User: The target is a bacterial YgiT-type zinc finger domain protein.

Target sequence: MKCMKCGADAVKGFTTDVTDLGNCLIIVRNVPCYKCEECAEVIYTGDTIRKLEAIIEQAKKALSDIAVVDYGKYAA

Starting nanobody: EVQLVESGGGLVQAGGSLRLFCAASGFTDDSLTMAWLRQAPGKRREWVADISYAGRTNYADSVKDRFTISRDNAKNTVSLQMNSLKPEDTAIYFCARREFYYVNSPSDDDSLYAYWGQGTQVTVSS

Co-folded model of the target and the binder:
């Protein structure tokens, strides 16, 4: 796919997504993404961001200071 | 054919309220962040608010606590409730949608919105 920021190719990969909510840090490992070869941008598809947001919302409910979750182990 | 259609614009007195609607159709992926942006005469277009599929919202400082963005995923619509309107809110309001989520880009980067409606005029008289 093409990165809209710079026009370079973005290639499939995986990343660690870190969301800091202030009172809770949520780390989601092995998130599928596209990485831009030129500007280092990380790009999620709509399906990925939807699942990622669901993972984050569920992790918030655990009332932990930190949560580490694997993207692929969350139910599709 | 992807399509975004705004409605609900009009003339309102300062201090009044208005609710804008955006209907989305023709998209095969329903998970996208939707946004409202506006362009006043002689000014650059500015981001106003956005909402994720899960309902997470962001607002520009100039409209925070006065405007509320919401979405109905079953109807593929997004709305913007605008309260306590001021003459400086006068603009053409555009509904826009991202194709992808860019992790290292701020939500107010309007260059990353791939789809745009035609706009609806909001005029706030003093």
């Amino acid at each position: 796919m093409k990165c809209m920021k710079c026009g370079a190719d973005a290639v499939k990969g995986f990343t660690t997504d870190v969301t800091d909510l202030g009172n809770c840090l949520i780390i989601v490992r092995n998130v599928p993404c596209y990485k831009c070869e030129e500007c280092a941008e990380v790009i999620y598809t709509g399906d990925t961001i939807r699942k990622l947001e669901a993972i984050i919302e569920q992790a918030k409910k655990a009332l932990s200071d930190i949560a580490v979750v694997d993207y692929g182990k969350y139910a599709a | 054919e992807v399509q975004l259609v705004e409605s609900g614009g009009g003339l309102v007195q300062a201090g009044g309220s208005l609710r804008l609607f955006c209907a989305a159709s023709g998209f095969t992926d329903d998970s996208l962040t939707m946004a409202w942006l506006r362009q006043a005469p002689g000014k650059r277009r500015e981001w106003v608010a956005d909402i994720s599929y899960a309902g997470r919202t962001n607002y520009a400082d100039s409209v925070k606590d006065r405007f509320t963005i919401s979405r109905d995923n079953a109807k593929n619509t997004v709305s913007l409730q605008m309260n306590s309107l001021k003459p400086e809110d006068t603009a053409i309001y555009f509904c826009a949608r991202r194709e992808f989520y860019y992790v290292n880009s701020p939500s107010d980067d309007d260059s990353l919105y791939a789809y745009w409606g035609q706009g609806t005029q909001v005029t706030v008289s003093s």

Expert: All structures and binding outcomes here are computed estimates, untested by experiment.

User: Does mutating the nanobody with Arg56→Tyr and Val103→Phe improve binding, or is it a liability?

Expert: It's a predicted liability, so the starting design remains the template. Binder Arg56 in CDR2 only grazes the target, while Val103 in CDR3 pairs backbones with target Val42 and rests against Tyr44. Phenylalanine may crowd that spot, but the variant cannot be placed reliably.

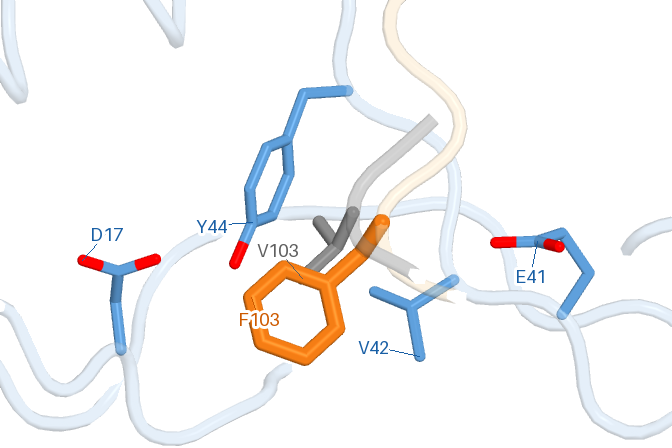
Val103→Phe near target Glu41, Val42 and Tyr44, with the old side chain gray, the new one orange and target residues blue. Only one of the repeated predictions is pictured each time, with dashes for its possible hydrogen bonds; only those that persist from model to model count as bonds in the text.

User: True or false: with Tyr101→Phe and Tyr102→Phe, the design no longer binds as well as the template.

Expert: True, it is predicted to bind far less well. Binder Tyr101 lies against target Tyr44 and Ile49, and binder Tyr102 hydrogen-bonds to the target's Met4 backbone. Removing the hydroxyls could cost that bond, though the new arrangement is uncertain.

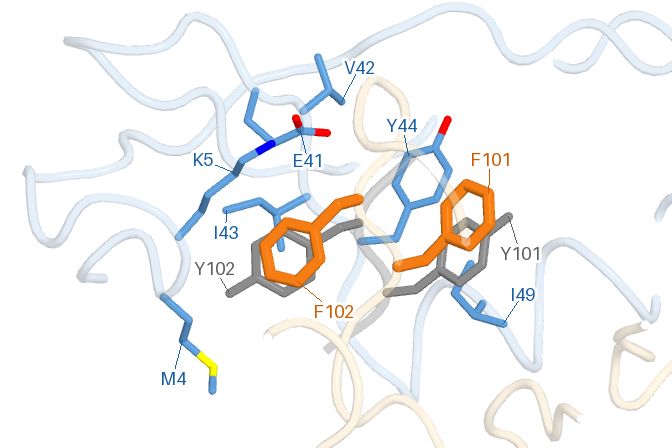
Tyr101→Phe and Tyr102→Phe near target Met4, Tyr44 and Ile49.

User: Do Val103→Pro and Leu112→Ile disrupt association with the target?

Expert: Yes, modeled association is disrupted. Proline lacks the amide hydrogen that Val103 can offer the target strand, and isoleucine may fit target Met4 differently from Leu112. No dependable structure shows which matters.

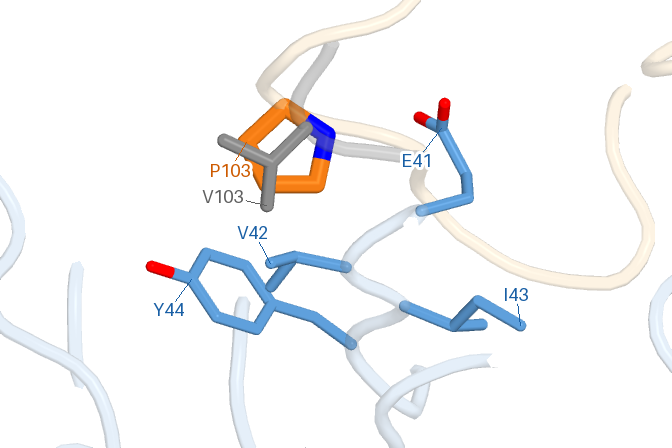
Val103→Pro beside target Glu41, Val42 and Tyr44.

User: Compared with the template, does the Tyr53→Gln, Ser105→Tyr version have improved binding?

Expert: No, predicted binding declines sharply. Binder Tyr53 leans on target Arg50, and binder Ser105 hydrogen-bonds to target Lys5 and Glu41. Both patches could suffer, but the new contacts are unresolved.

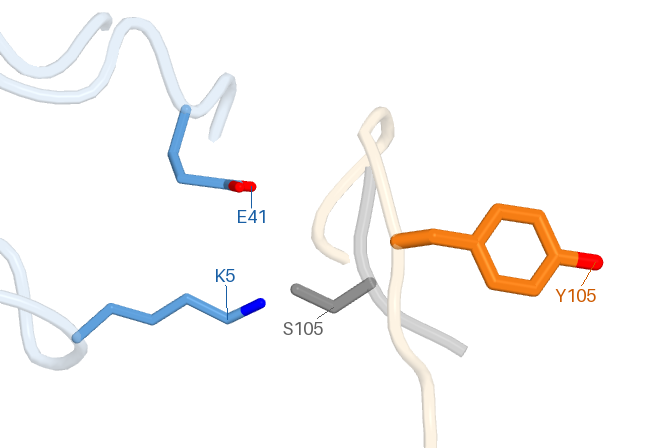
Ser105→Tyr beside target Lys5 and Glu41.

User: Will the target be bound less tightly after Thr33→Pro and Ser105→Trp?

Expert: No, more tightly in the prediction, and this design becomes the template. Trp105 trades serine's side-chain hydrogen bonds for packing against target Met4 and Lys5, while its backbone bonds to Glu41. Binder Arg56 gains a salt bridge to target Glu53, although binder Tyr53 and Tyr102 lose some packing. Position 33 makes no lasting contact either way, but proline might stiffen CDR1, so either mutation could contribute.

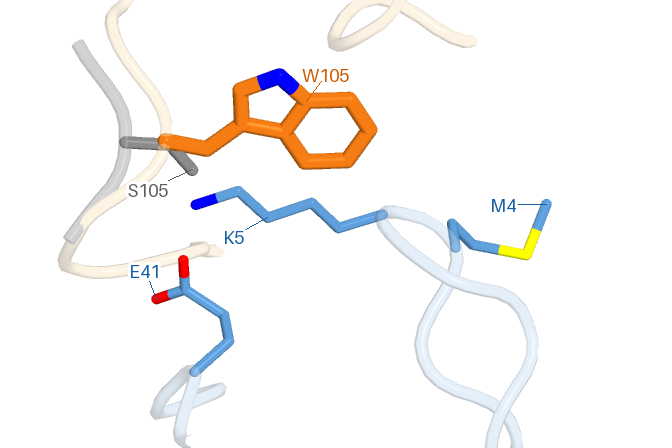
Ser105→Trp beside target Met4, Lys5 and Glu41.

User: Would the Asp29→Asn, Tyr101→Lys variant bind better or worse than the template?

Expert: Far worse, as computed. Binder Asp29 hydrogen-bonds to the target's Gly46 backbone, which asparagine might also manage. Lysine seems a poor substitute for Tyr101's ring against hydrophobic target Tyr44 and Ile49, though no reliable placement confirms this.

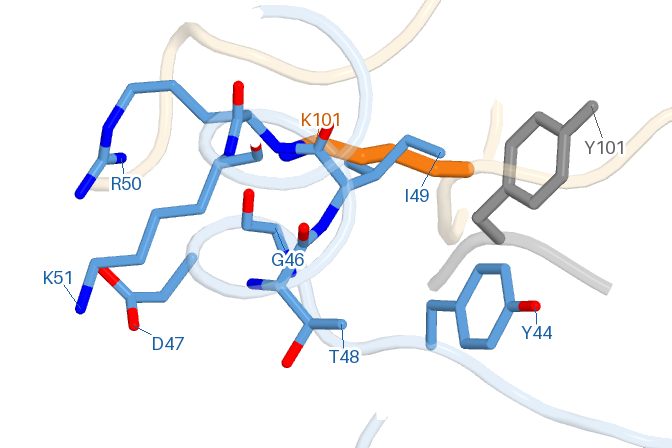
Tyr101→Lys, overlaid on the template's pose, near target Tyr44 and Ile49.

User: Does combining Val103→Pro with Trp105→Ile improve binding, or is it a liability?

Expert: It improves predicted binding, and both mutations carry forward. Pro103 gives up valine's backbone hydrogen bonds but still nestles against target Val42 and Tyr44. Ile105 sits against target Lys5 and Glu41, leaving Met4, which binder Leu112 now touches. Since the same proline appears in an earlier losing design, its value probably depends on its neighbors.

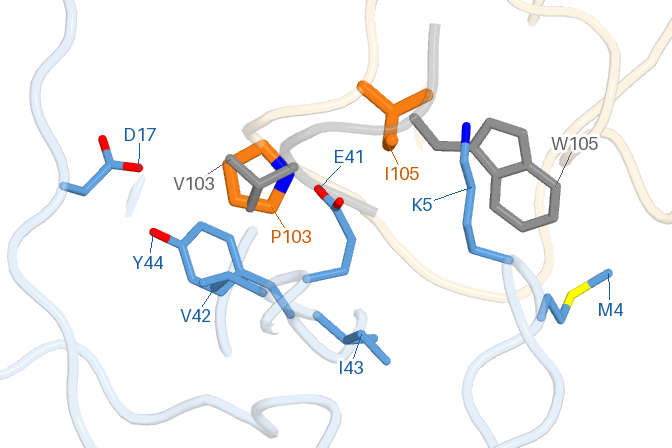
Val103→Pro and Trp105→Ile near target Lys5, Glu41, Val42 and Tyr44.

User: True or false: with Ser31→Gln and Ile105→Tyr, binding falls below the template's.

Expert: True, it is expected to fall far below. Binder Ser31 hydrogen-bonds to target Arg50, and binder Ile105 fits against target Lys5 and Glu41. The variant's geometry is unclear, and bulk at 105 is an incomplete explanation, given that tryptophan is accommodated earlier.

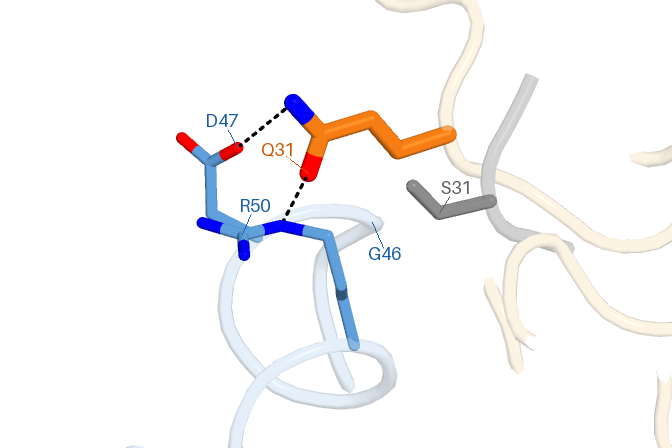
Ser31→Gln near target Gly46, Asp47 and Arg50.

User: Do Asp29→Tyr and Arg98→Ser disrupt the association?

Expert: No, predicted association is promoted, making this the new template. Tyr29 exchanges aspartate's hydrogen bond to target Gly46 and salt bridge to Arg50 for packing across Thr45, Gly46 and Asp47. A neutral ring may suit this acidic helix end better. Binder Ser31 shifts its hydrogen bond to the target's Gly46 backbone. Position 98 has no stable contact before or after, so its share is unknown.

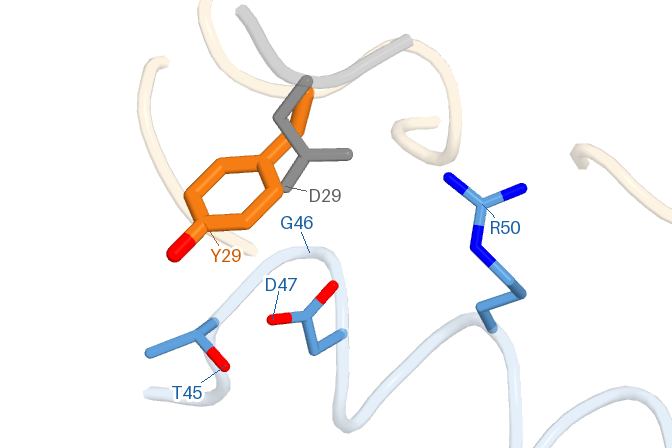
Asp29→Tyr near target Thr45, Gly46, Asp47 and Arg50.

User: Against the template, does the Tyr29→Asp, Ser31→Ala version show improved binding?

Expert: No, computed binding drops steeply. Asp29 regains its bonds to target Gly46 and Arg50, but lacks the ring's broad packing and brings negative charge near target Asp47. Ala31 still touches Arg50 but loses serine's hydrogen bond to Gly46.

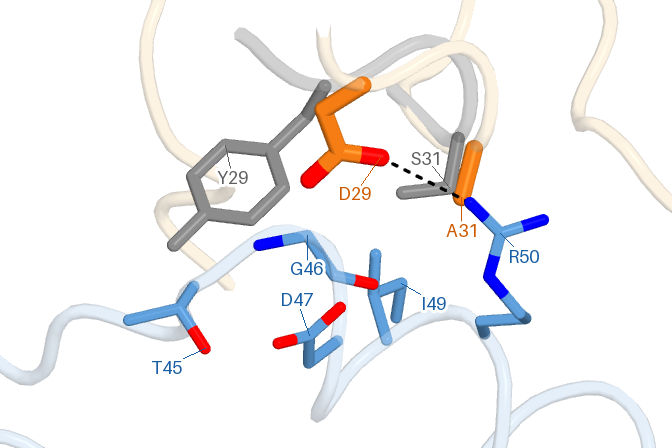
Tyr29→Asp and Ser31→Ala near target Gly46, Asp47 and Arg50.

User: Will the target be held less tightly after Ser52→His and Ala54→Arg?

Expert: Yes, much less tightly in the model. His52 loses serine's hydrogen bond to target Glu53. Arg54 keeps its backbone bond there, but forfeits alanine's packing against target Glu53 and Glu57 and approaches the like-charged Lys60. CDR2 seems to need small residues against this helix.

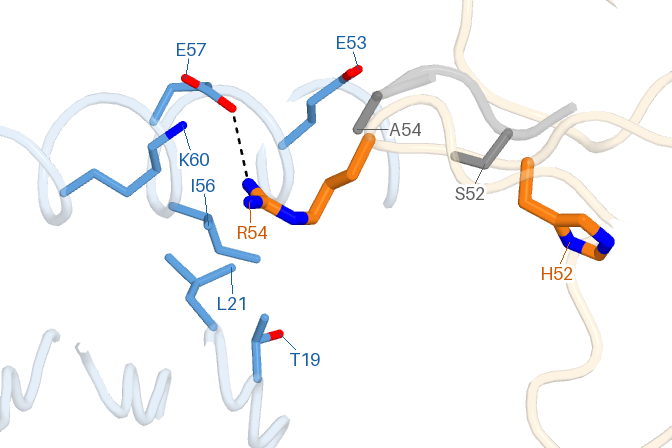
Ser52→His and Ala54→Arg near target Glu53, Glu57 and Lys60, with the old binder overlaid on the new pose.

User: Would the Tyr29→Asp, Ala54→Gly variant bind better or worse than the template?

Expert: Much worse, by prediction. Asp29 again replaces broad packing with polar bonds, while Gly54 keeps its backbone bond but has no methyl to rest on target Glu53 and Glu57. Both designs restoring aspartate fare badly, suggesting that Tyr29 matters, although neither isolates it.

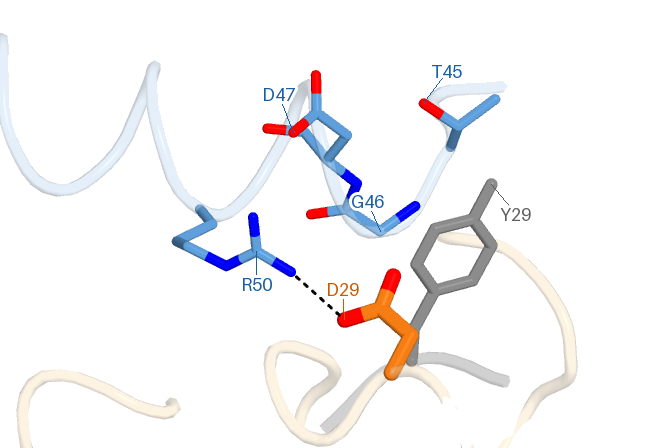
Tyr29→Asp beside target Thr45, Gly46, Asp47 and Arg50.

User: Does Ile105→Lys with Leu112→Phe improve binding, or is it a liability?

Expert: Neither; it's predicted to be neutral, and the template stays. Lys105 only brushes target Lys5 and Glu41, and Phe112 loses leucine's faint touch on target Met4. Binder Tyr102 gains contact with Glu41, perhaps compensating.

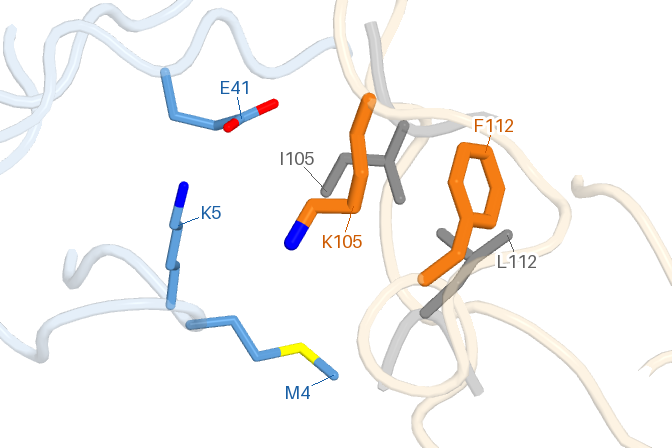
Ile105→Lys and Leu112→Phe with target Met4, Lys5 and Glu41.

User: True or false: with Tyr53→Pro and Phe100→Leu, the design no longer binds as well as the template.

Expert: True, modeled binding is far weaker. Binder Tyr53 hydrogen-bonds to target Arg50 and, through its backbone, Glu53, while binder Phe100 covers target Met1 and Ile43. Proline could break those bonds and leucine cover less, though the variant's position is uncertain.

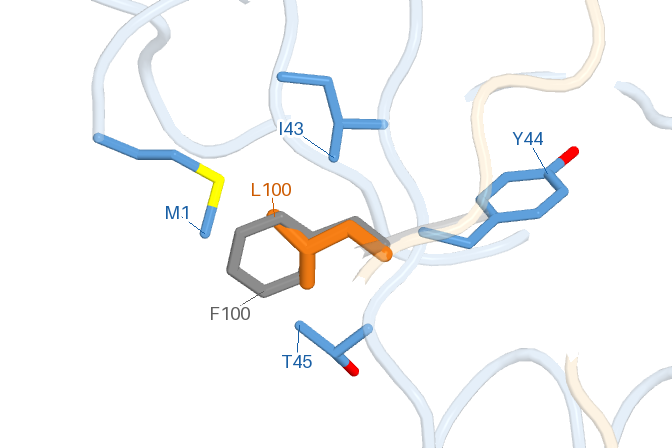
Phe100→Leu near target Met1, Ile43 and Thr45.

User: Do Ser31→Ala and Ala54→Gly disrupt association with the target?

Expert: Yes, severely, according to the prediction. Ala31 loses the hydrogen bond to target Gly46, and Gly54 hardly reaches target Glu53 and Glu57. Binder Ser52 and Tyr53 also lose their bonds to Glu53, suggesting that small trims can loosen a whole patch.

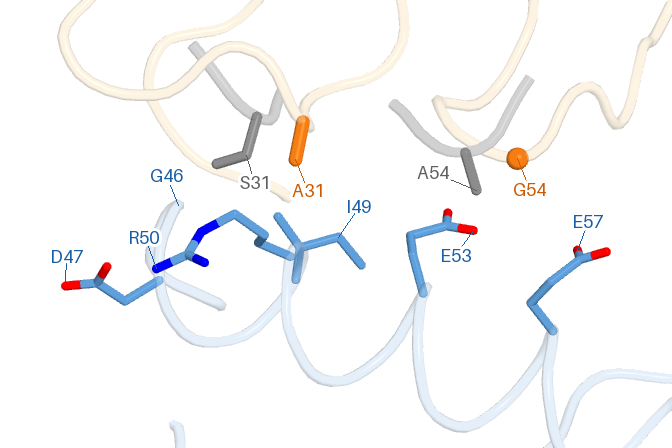
Ser31→Ala and Ala54→Gly near target Gly46, Arg50, Glu53 and Glu57.

User: Relative to the template, is binding improved in the Asn104→Val, Ile105→Phe version?

Expert: No, expected binding declines greatly. Binder Asn104 merely skims target Glu41 and Val42, while binder Ile105 contacts target Lys5 and Glu41. With no trustworthy model of the new complex, these contacts don't explain so large a loss.

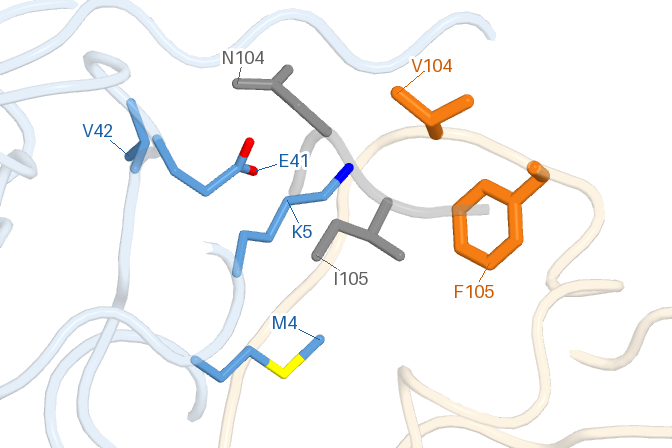
Asn104→Val and Ile105→Phe, overlaid on the template's pose, near target Lys5, Glu41 and Val42.

User: Will the target be bound less tightly after Tyr29→His and Tyr102→Trp?

Expert: Yes, far less tightly, as predicted. Histidine may cover target Thr45 through Asp47 less well than Tyr29, and tryptophan may overfill Tyr102's place against target Met4 and Ile43. The new contacts cannot be assigned with confidence.

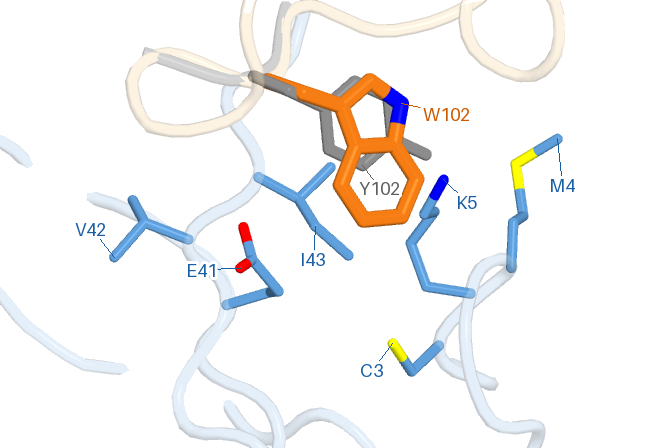
Tyr102→Trp near target Met4, Lys5, Glu41 and Ile43.

User: Which design ranks best overall?

Expert: The one carrying Asp29→Tyr, Thr33→Pro, Arg98→Ser, Val103→Pro and Ser105→Ile. It is predicted to bind far better than the start, with moderate confidence in its interface.

Its sequence: EVQLVESGGGLVQAGGSLRLFCAASGFTYDSLPMAWLRQAPGKRREWVADISYAGRTNYADSVKDRFTISRDNAKNTVSLQMNSLKPEDTAIYFCARSEFYYPNIPSDDDSLYAYWGQGTQVTVSS

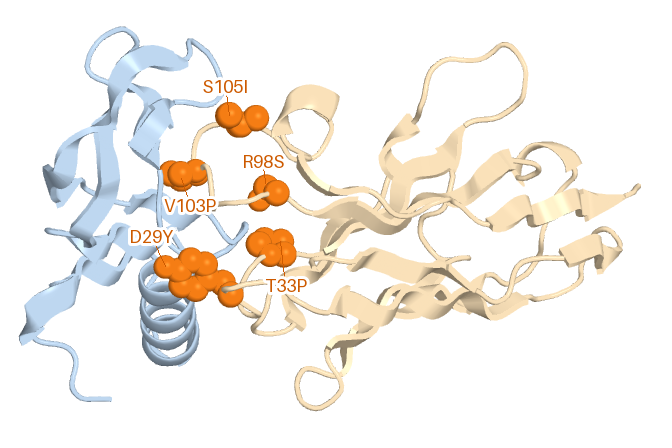
The final complex, with the target pale blue, the binder pale orange and side chains that differ from the start as orange spheres.

User: What does this target want from a binder?

Expert: The predictions favor an aromatic CDR3: Phe100 on target Met1 and Ile43, Tyr101 on target Ile49 and backbone-paired with Tyr44, and Tyr102 on target Met4 and Ile43. Binder Pro103 works alongside Ile105, though position 105 accepts varied chemistry in some combinations.

Along the target helix, they favor a tyrosine ring at binder position 29, small hydrogen-bonding serines at 31 and 52, and alanine at 54. Binder Asp30 and Tyr53 engage target Arg50, while binder Arg56 forms salt bridges with target Glu53 and Glu57.

Because the mutations come in pairs, individual preferences remain inferences. The predictions argue against replacing the CDR3 aromatics, returning aspartate to 29, or enlarging or trimming the small residues facing the helix.